# Mutating a minibinder against a peptidase MA-like protein

The target is a peptidase MA-like domain-containing protein, or possibly one domain of it, from an unclassified member of Candidatus Omnitrophota.

Target sequence: MRLRKYLILIAIVYLSISAKSAYSQEENSSVFSSKFCTVFYDNEVDLKRVNRRINLGFSNFYSPRKYSERAELSIENTLADKLDSIFNKAEEILDMYPAKIHVAINIYKTQKELNKVYEEFFNEPNTAVSFYIYKTNTIYTVESQLNENILAHEMAHCIIDHYFVILPPRKIQEMLAVYVDVHLKD

Starting binder sequence: MRSSRSSSEPFRVARSLPVLLRIENIVEAYISSGRESRFGSGKFKFTRDDKDLLREFIEELESA

Modelled complex:
Amino acid sequence: MRLRKYLILIAIVYLSISAKSAYSQEENSSVFSSKFCTVFYDNEVDLKRVNRRINLGFSNFYSPRKYSERAELSIENTLADKLDSIFNKAEEILDMYPAKIHVAINIYKTQKELNKVYEEFFNEPNTAVSFYIYKTNTIYTVESQLNENILAHEMAHCIIDHYFVILPPRKIQEMLAVYVDVHLKD
Amino acid sequence: MRSSRSSSEPFRVARSLPVLLRIENIVEAYISSGRESRFGSGKFKFTRDDKDLLREFIEELESA
Repeated sequence: MRLRKYLILIAIVYLSISAKSAYSQEENSSVFSSKFCTVFYDNEVDLKRVNRRINLGFSNFYSPRKYSERAELSIENTLADKLDSIFNKAEEILDMYPAKIHVAINIYKTQKELNKVYEEFFNEPNTAVSFYIYKTNTIYTVESQLNENILAHEMAHCIIDHYFVILPPRKIQEMLAVYVDVHLKD
Repeated sequence: MRSSRSSSEPFRVARSLPVLLRIENIVEAYISSGRESRFGSGKFKFTRDDKDLLREFIEELESA
């Protein structure tokens, strides 16, 4: 009797969570994927603006596509390539290559939306423009603030959290992520 | 006495040391130069306390 009640409670919570997630994704967001990233973005997000905010320059970033294969890319494919280039560079800087690594990236239209998500996780006011949550394996960011350095910093957290068997102290994890940021365009 | 683990775990620990030693050297160079890192809206500067913490973690891994 106790075990059956427990299983029923778990099933109810699970169904509620699954239904909410599916409903939110269908109404509020669009999705595209790359080798390292799956991007969920609010329908109001301007991907052309996002693309302009990510500037890789002529730096020695790895390109996942050959030049001859770039005849005409959608904005989503252009962003997918940029994000994989940043992720690969973060791996190179850290010299860390976790197997089958992949990260979700949620792009919100407004800081208010990002702050609400932060407050749901931490029950405190948000002061960050971007953050990574290991439990969801997701980078959370906002259209107006993201750039290649901020994304590389959060991607570094994803890499570190999946590379180490015994995680280093949080301060050391932050030092490594800052190191990636500082050296992104070296 | 040792419990069995996935085949990748011992290699991940062993591979961590070279990366951490490289980072320690770079942190020392940053401290000596007084250079600051910019992140978001703020600046970050590596300190002796940061290097000491990193050294302590490395020593724990070396003794494992």

All structures and binding changes described here are computed predictions, not laboratory measurements.

## 1. Positions 13 and 54

The starting binder is the first template, and its mutations are V to A at position 13 and L to P at position 54. V13, in the first helix, has no lasting target contact, while L54, in the second, rests against the target's I172.

The mutant is a poorer predicted binder and cannot be placed reliably on the target. Proline lacks a backbone amide hydrogen and may distort the helix, though the two mutations are not separated.

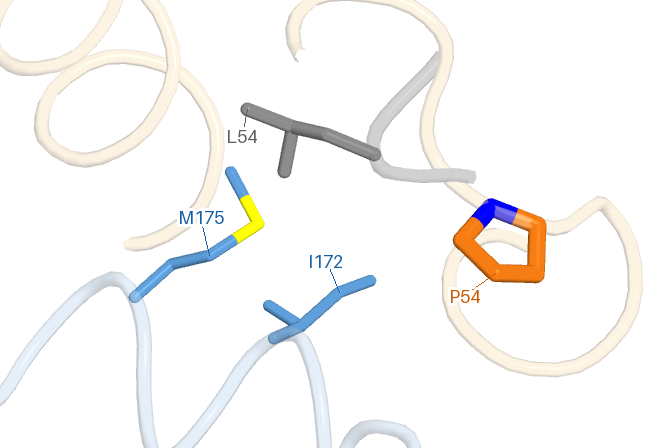
L to P at position 54, overlaid on the template's pose, with the old side chain gray, the new one orange and target I172 and M175 blue. In every panel, a dashed line is a polar contact in that particular model; the text goes by what most predictions agree on, which may be fewer bonds.

## 2. Positions 37 and 57

This mutant has S to I at position 37 and F to M at position 57. The loop residue S37 grazes the target's V178, and F57, in the second helix, lies against the target loop L167, P168 and P169.

It ranks lower, with an uncertain pose. Flexible methionine may be an inadequate substitute for a flat ring beside prolines.

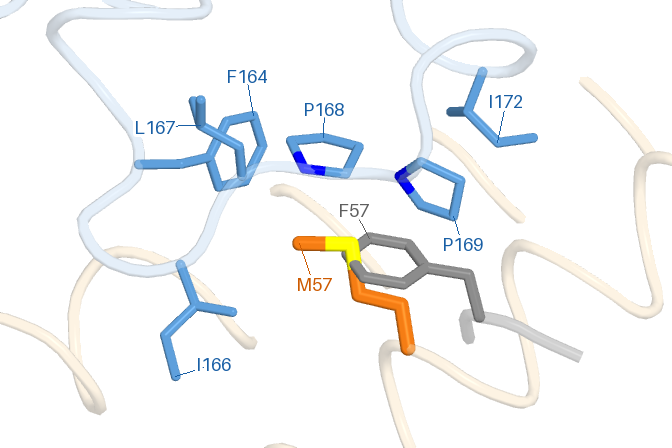
F to M at position 57, beside target L167, P168 and P169.

## 3. Positions 12, 15 and 50

The mutations are R to A at position 12, R to K at position 15 and D to W at position 50. In the first helix, R12 touches the target's V165 and R15 brushes its Y163. D50, in the second, forms a salt bridge with target K171 and contacts M175.

The result is a far poorer predicted binder with no dependable placement. Tryptophan cannot pair with lysine's charge as aspartate does, but the arginine mutations may also contribute.

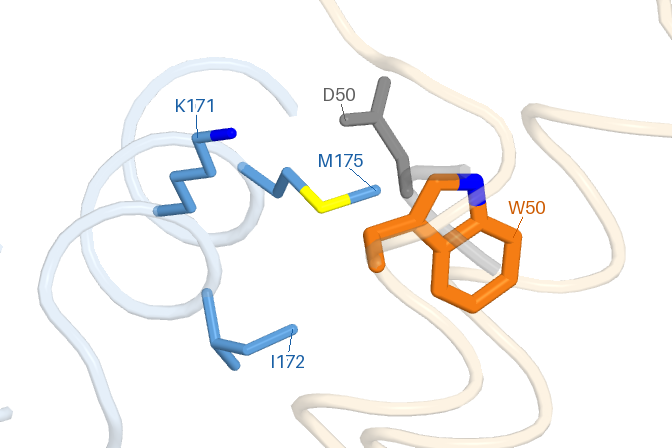
D to W at position 50, near target K171, I172 and M175.

## 4. Positions 12 and 44

Next come R to K at position 12 and F to K at position 44. R12 meets the target's V165, and the loop residue F44 covers its V178.

This mutant ranks lower, and its pose is unresolved. Putting a charge against nonpolar valine is plausibly the costlier mutation.

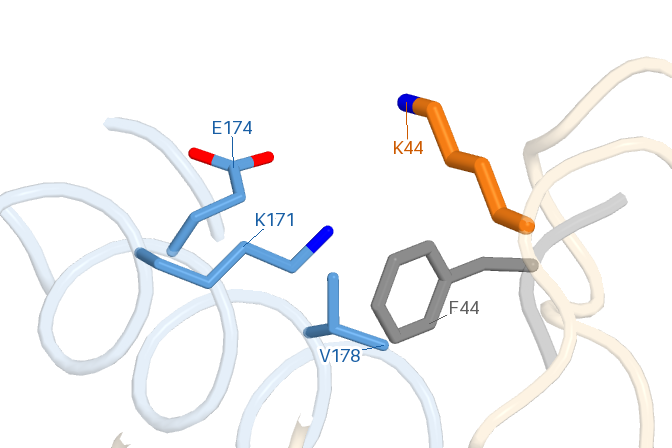
F to K at position 44, overlaid on the template's pose near target K171, E174 and V178.

## 5. Positions 39 and 50

F to N at position 39 accompanies D to I at position 50. F39 reaches from the loop to the target's H153, while D50 pairs with its K171.

A poorer predicted binder results, without a trustworthy pose. Isoleucine might suit the target's nearby M175, but it forfeits the salt bridge, a possible cause.

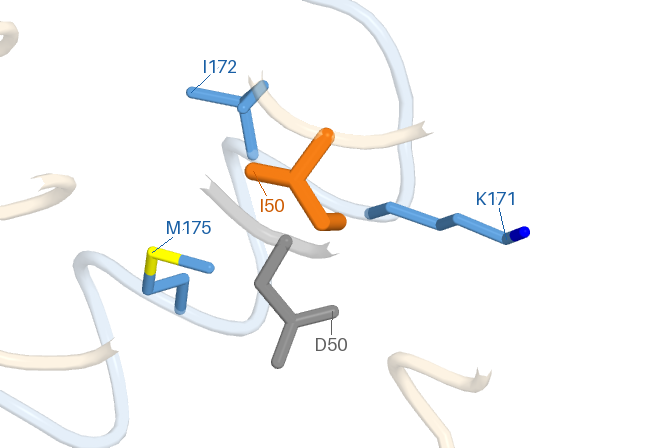
D to I at position 50, beside target K171 and M175.

## 6. Positions 15 and 39

Here R to L at position 15 joins F to N at position 39. R15 only skims the target's Y163, and F39 leans on its H153.

The pair ranks lower and leaves the placement in doubt. Asparagine 39 has now appeared in two lower-ranking mutants, but never alone, so its role is uncertain.

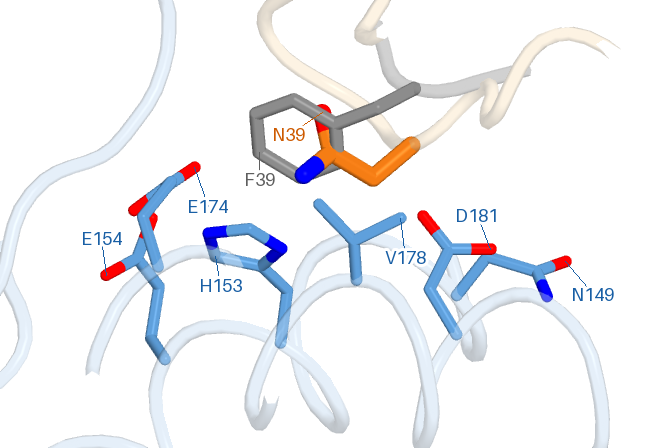
F to N at position 39, overlaid on the template's pose near target H153, E174 and V178.

## 7. Positions 9, 15 and 57

The mutations are E to D at position 9, R to K at position 15 and F to L at position 57. E9, in a loop, makes no persistent contact. R15 lies at the edge of the target's Y163, and F57 covers its L167 to P169.

This is a poorer predicted binder, with no settled pose. The first two mutations preserve charge, so suspicion falls on losing the ring at 57.

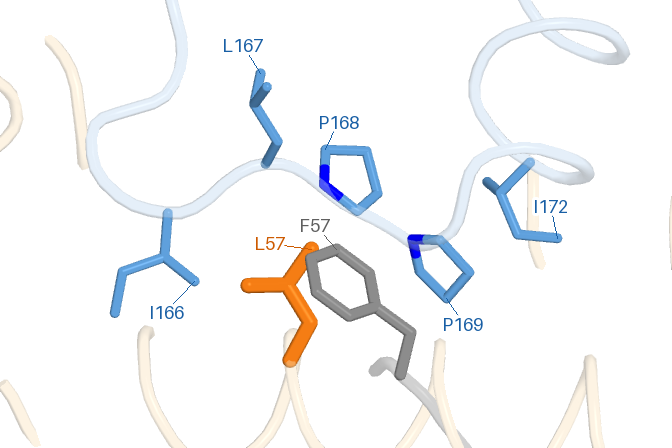
F to L at position 57, against target L167, P168 and P169.

## 8. Positions 12, 19 and 50

This mutant combines R to I at position 12, V to Y at position 19 and D to Y at position 50. R12 contacts the target's V165 and D50 its K171 and M175. V19, in the first helix, lightly touches target L94, D95 and M96.

It ranks lower and is not placed with confidence. The salt bridge is again removed, and tyrosine may be too bulky at 19.

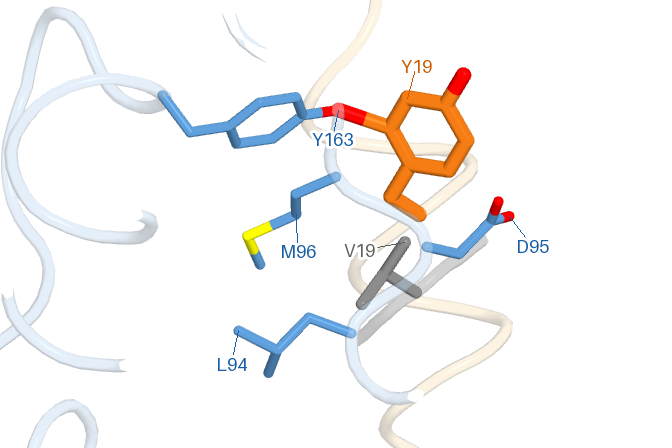
V to Y at position 19, near target L94, D95, M96 and Y163.

## 9. Position 33

The sole mutation is S to L at position 33, late in the first helix, where serine has no regular target contact.

The mutant is a poorer predicted binder whose pose is unclear. The contacts do not explain this.

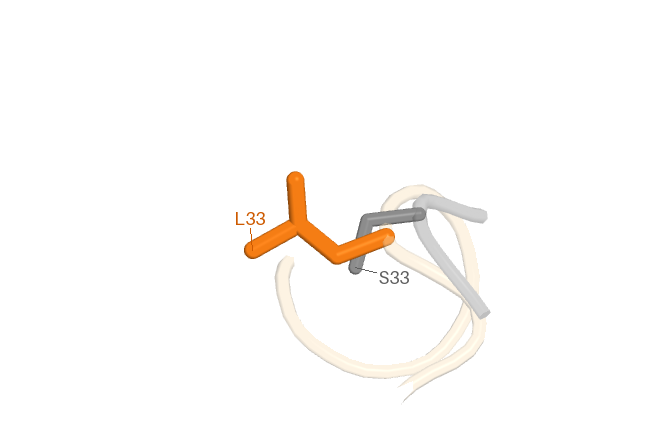
S to L at position 33, overlaid on the template's pose, with no target residue close enough to draw.

## 10. Positions 13 and 57

V to I at position 13 is paired with F to W at position 57. V13 makes no lasting contact, whereas F57 sits on the target's L167, P168 and P169.

The mutant ranks higher and becomes the template. W57 keeps those contacts, reaches target F164 and forms hydrogen bonds to the backbone of I166 and L167. Indole offers a broad face and an NH donor, which suit a nonpolar loop with accessible backbone. I13 still makes no steady contact, so W57 is the likelier cause, although it is not tested alone.

Elsewhere, binder R22 gains a hydrogen bond to the backbone of target I93, the backbone of binder K45 bonds to target K171, and F39 meets target V178. L54 loses its contact with target I172.

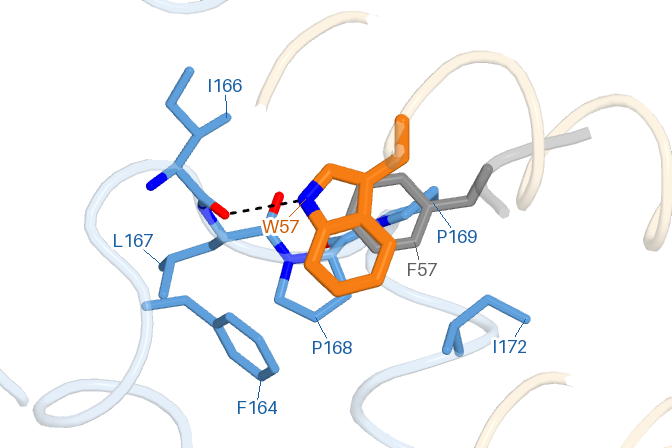
F to W at position 57, beside target F164 and I166 to P169.

## 11. Position 23

The mutation is I to Y at position 23, in the first helix, where isoleucine nestles against the target's F164 and L176.

The mutant ranks far lower, with no reliable pose. This greasy site probably lacks room for a large ring and its hydroxyl.

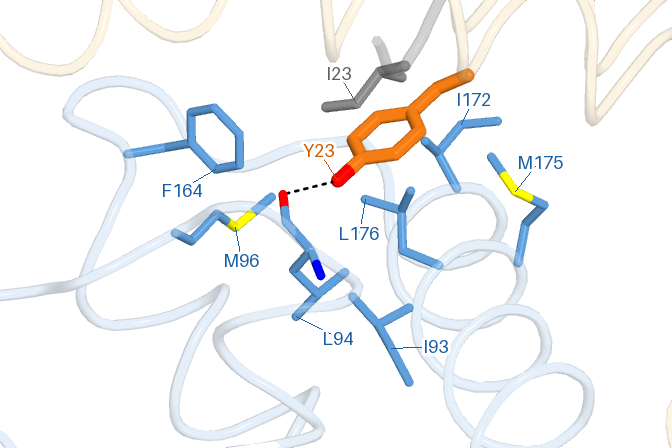
I to Y at position 23, among target residues including F164, I172 and L176.

## 12. Positions 26 and 53

I to K at position 26 comes with L to I at position 53. I26, in the first helix, contacts the target's M175 and Y179, and L53, in the second, touches its P169.

Together they give a far poorer predicted binder of uncertain placement. Lysine brings charge to a hydrophobic patch, while β-branched isoleucine favors helices less than leucine does; either could matter.

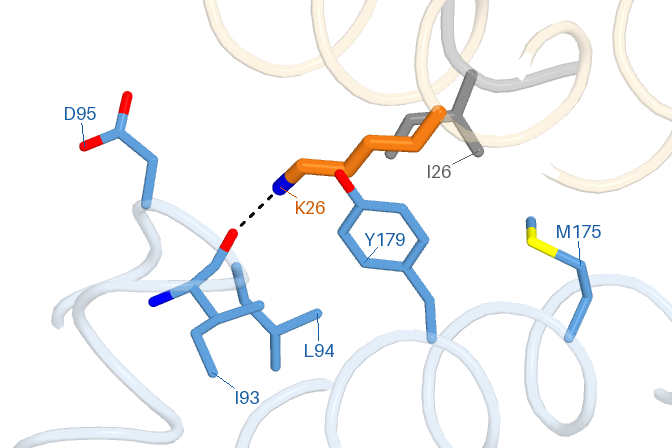
I to K at position 26, near target M175 and Y179.

## 13. Positions 26, 44 and 60

The mutations are I to M at position 26, F to Y at position 44 and E to W at position 60. I26 lies against the target's M175 and Y179, and F44 spans its K171, E174, M175 and V178. E60, in the second helix, touches target I166.

This mutant ranks far lower and has no convincing pose. Each mutation lengthens or enlarges a contacting side chain, so crowding is possible, but no single culprit emerges.

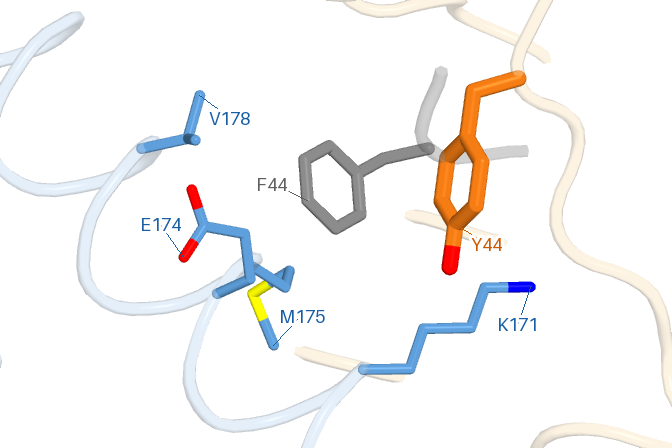
F to Y at position 44, overlaid on the template's pose beside target K171, E174, M175 and V178.

## 14. Positions 46 and 50

F to L at position 46 is combined with D to N at position 50. The loop residue F46 rests on the target's K171 and M175, and D50 forms the salt bridge to that same lysine.

The outcome is a far poorer predicted binder, its pose undetermined. Asparagine keeps aspartate's shape without its charge, and leucine offers less surface than phenylalanine, so both mutations may loosen the hold around K171.

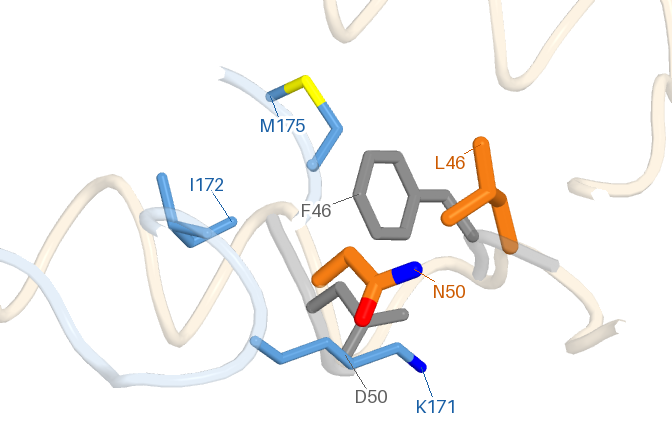
F to L at position 46 and D to N at position 50, near target K171, I172 and M175.

## 15. Position 39

This mutant carries only F to P at position 39. In the current template, the ring contacts the target's V178, Y179 and V182.

It is a better predicted binder and becomes the template. P39 makes no steady target contact, but its neighbor R38 gains a salt bridge to target D181. Proline may restrain the loop in a shape that presents the arginine. The ring is thus dispensable here, so its loss alone may not explain the asparagine mutants.

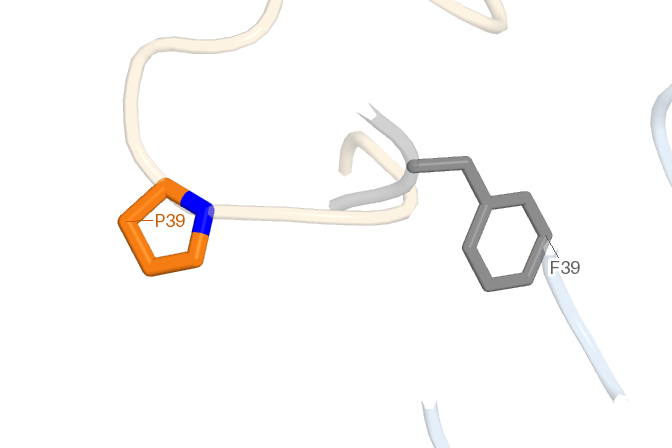
F to P at position 39, with the old binder overlaid on the new pose and no target residue close enough to draw.

## 16. Position 22

The mutation is R to Y at position 22, in the first helix, where arginine forms a hydrogen bond to the backbone of target I93.

The mutant ranks far lower. Y22 keeps a bond to that backbone and adds contacts with target L94 and D95, but the pose shifts. Binder I23, I26 and V27 gain contacts with target M96, L176 and M175, respectively. Meanwhile, the hydrogen bonds from binder S16 to target Y163 and from K45 to target K171 disappear, as does V19's contact with target D95. The new packing apparently does not make up for these losses, or for removing a positive charge near D95.

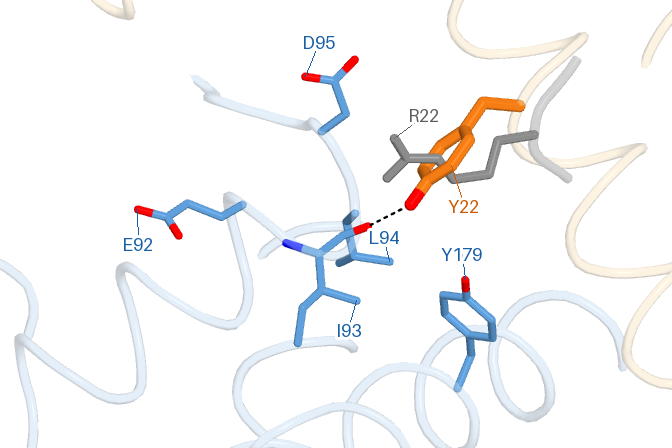
R to Y at position 22, beside target I93, L94 and D95.

## 17. Position 19

V to S at position 19 alters a residue that now touches the target's D95, M96 and Y163.

Alone, it yields a far poorer predicted binder with a doubtful pose. Serine gives up nonpolar surface, and in this setting its hydroxyl apparently does not compensate.

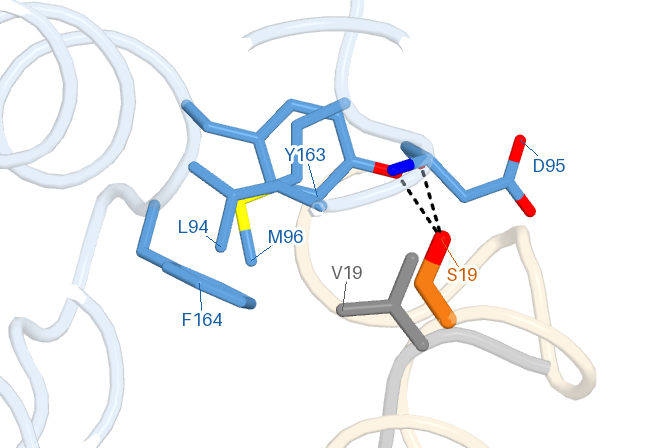
V to S at position 19, near target D95, M96 and Y163.

## 18. Positions 19, 23 and 30

V to S at position 19 now accompanies I to V at position 23 and Y to V at position 30, all in the first helix. V19 contacts the target's D95, M96 and Y163, I23 its F164 and L176, and Y30 its M175.

The mutant ranks higher and becomes the template. In a shifted pose, S19 touches target Y163 and forms a hydrogen bond with it, V23 retains target L176, and V30 meets target M175 and Y179. Binder I26 trades target M175 for L176, and V27 gains target I172 and M175. Binder S16 loses its bond to target Y163, and L20 leaves target F164.

Since serine alone ranks far lower, one or both valines must change its context. The smaller side chains plausibly let the helix reseat, bringing the hydroxyl within reach of Y163.

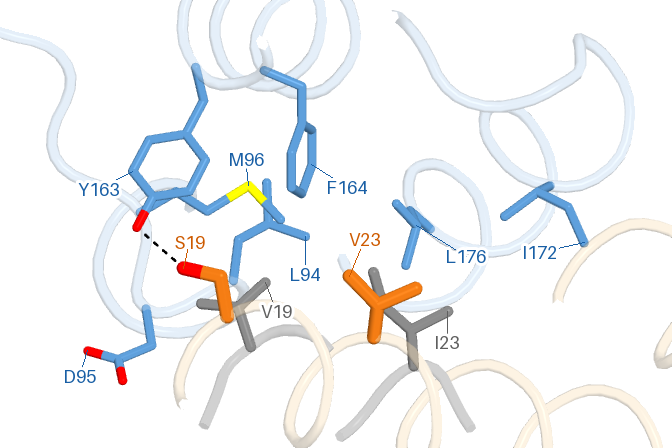
V to S at position 19 and I to V at position 23, near target Y163, F164 and L176.

## The final design

This last mutant is the best overall and a far better predicted binder than the start, with a confidently modelled interface. It carries I13, S19, V23, V30, P39 and W57.

Final sequence: MRSSRSSSEPFRIARSLPSLLRVENIVEAVISSGRESRPGSGKFKFTRDDKDLLREWIEELESA

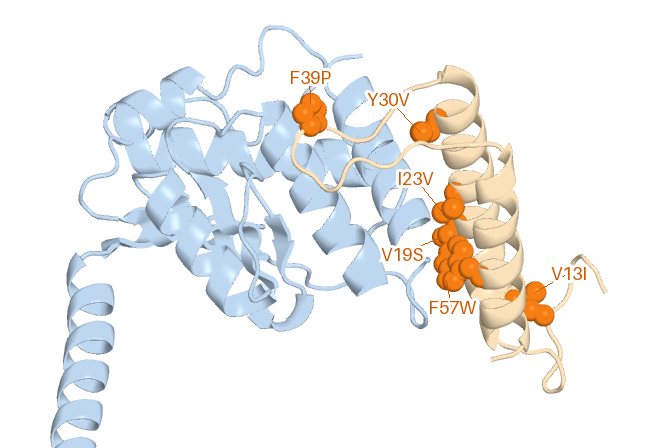
The final complex, with the target pale blue, the binder pale orange and the mutated side chains as orange spheres.

## What the predictions favor

The predictions favor compact aliphatic residues at binder positions 23, 26, 27 and 30, against the target's helical patch of I172, M175, L176 and Y179. Arginine at 22 bonds to the backbone of target I93, and serine at 19 suits target Y163, but only in the company of the smaller residues at 23 and 30.

The target loop from F164 to P169 appears to want a large aromatic at binder position 57, preferably tryptophan with its hydrogen-bond donor. Around target K171, the favored design keeps phenylalanines at 44 and 46, leucine at 53 and a negative charge at 50; every replacement of D50 ranks lower, though always alongside other mutations. Proline at 39 is favored, probably because it helps binder R38 pair with target D181.

The clearest things to avoid are tyrosine at 22 or 23 and serine at 19 on its own. Less certainly, the predictions disfavor lysine at 26 or 44, proline at 54 and nonaromatic residues at 57.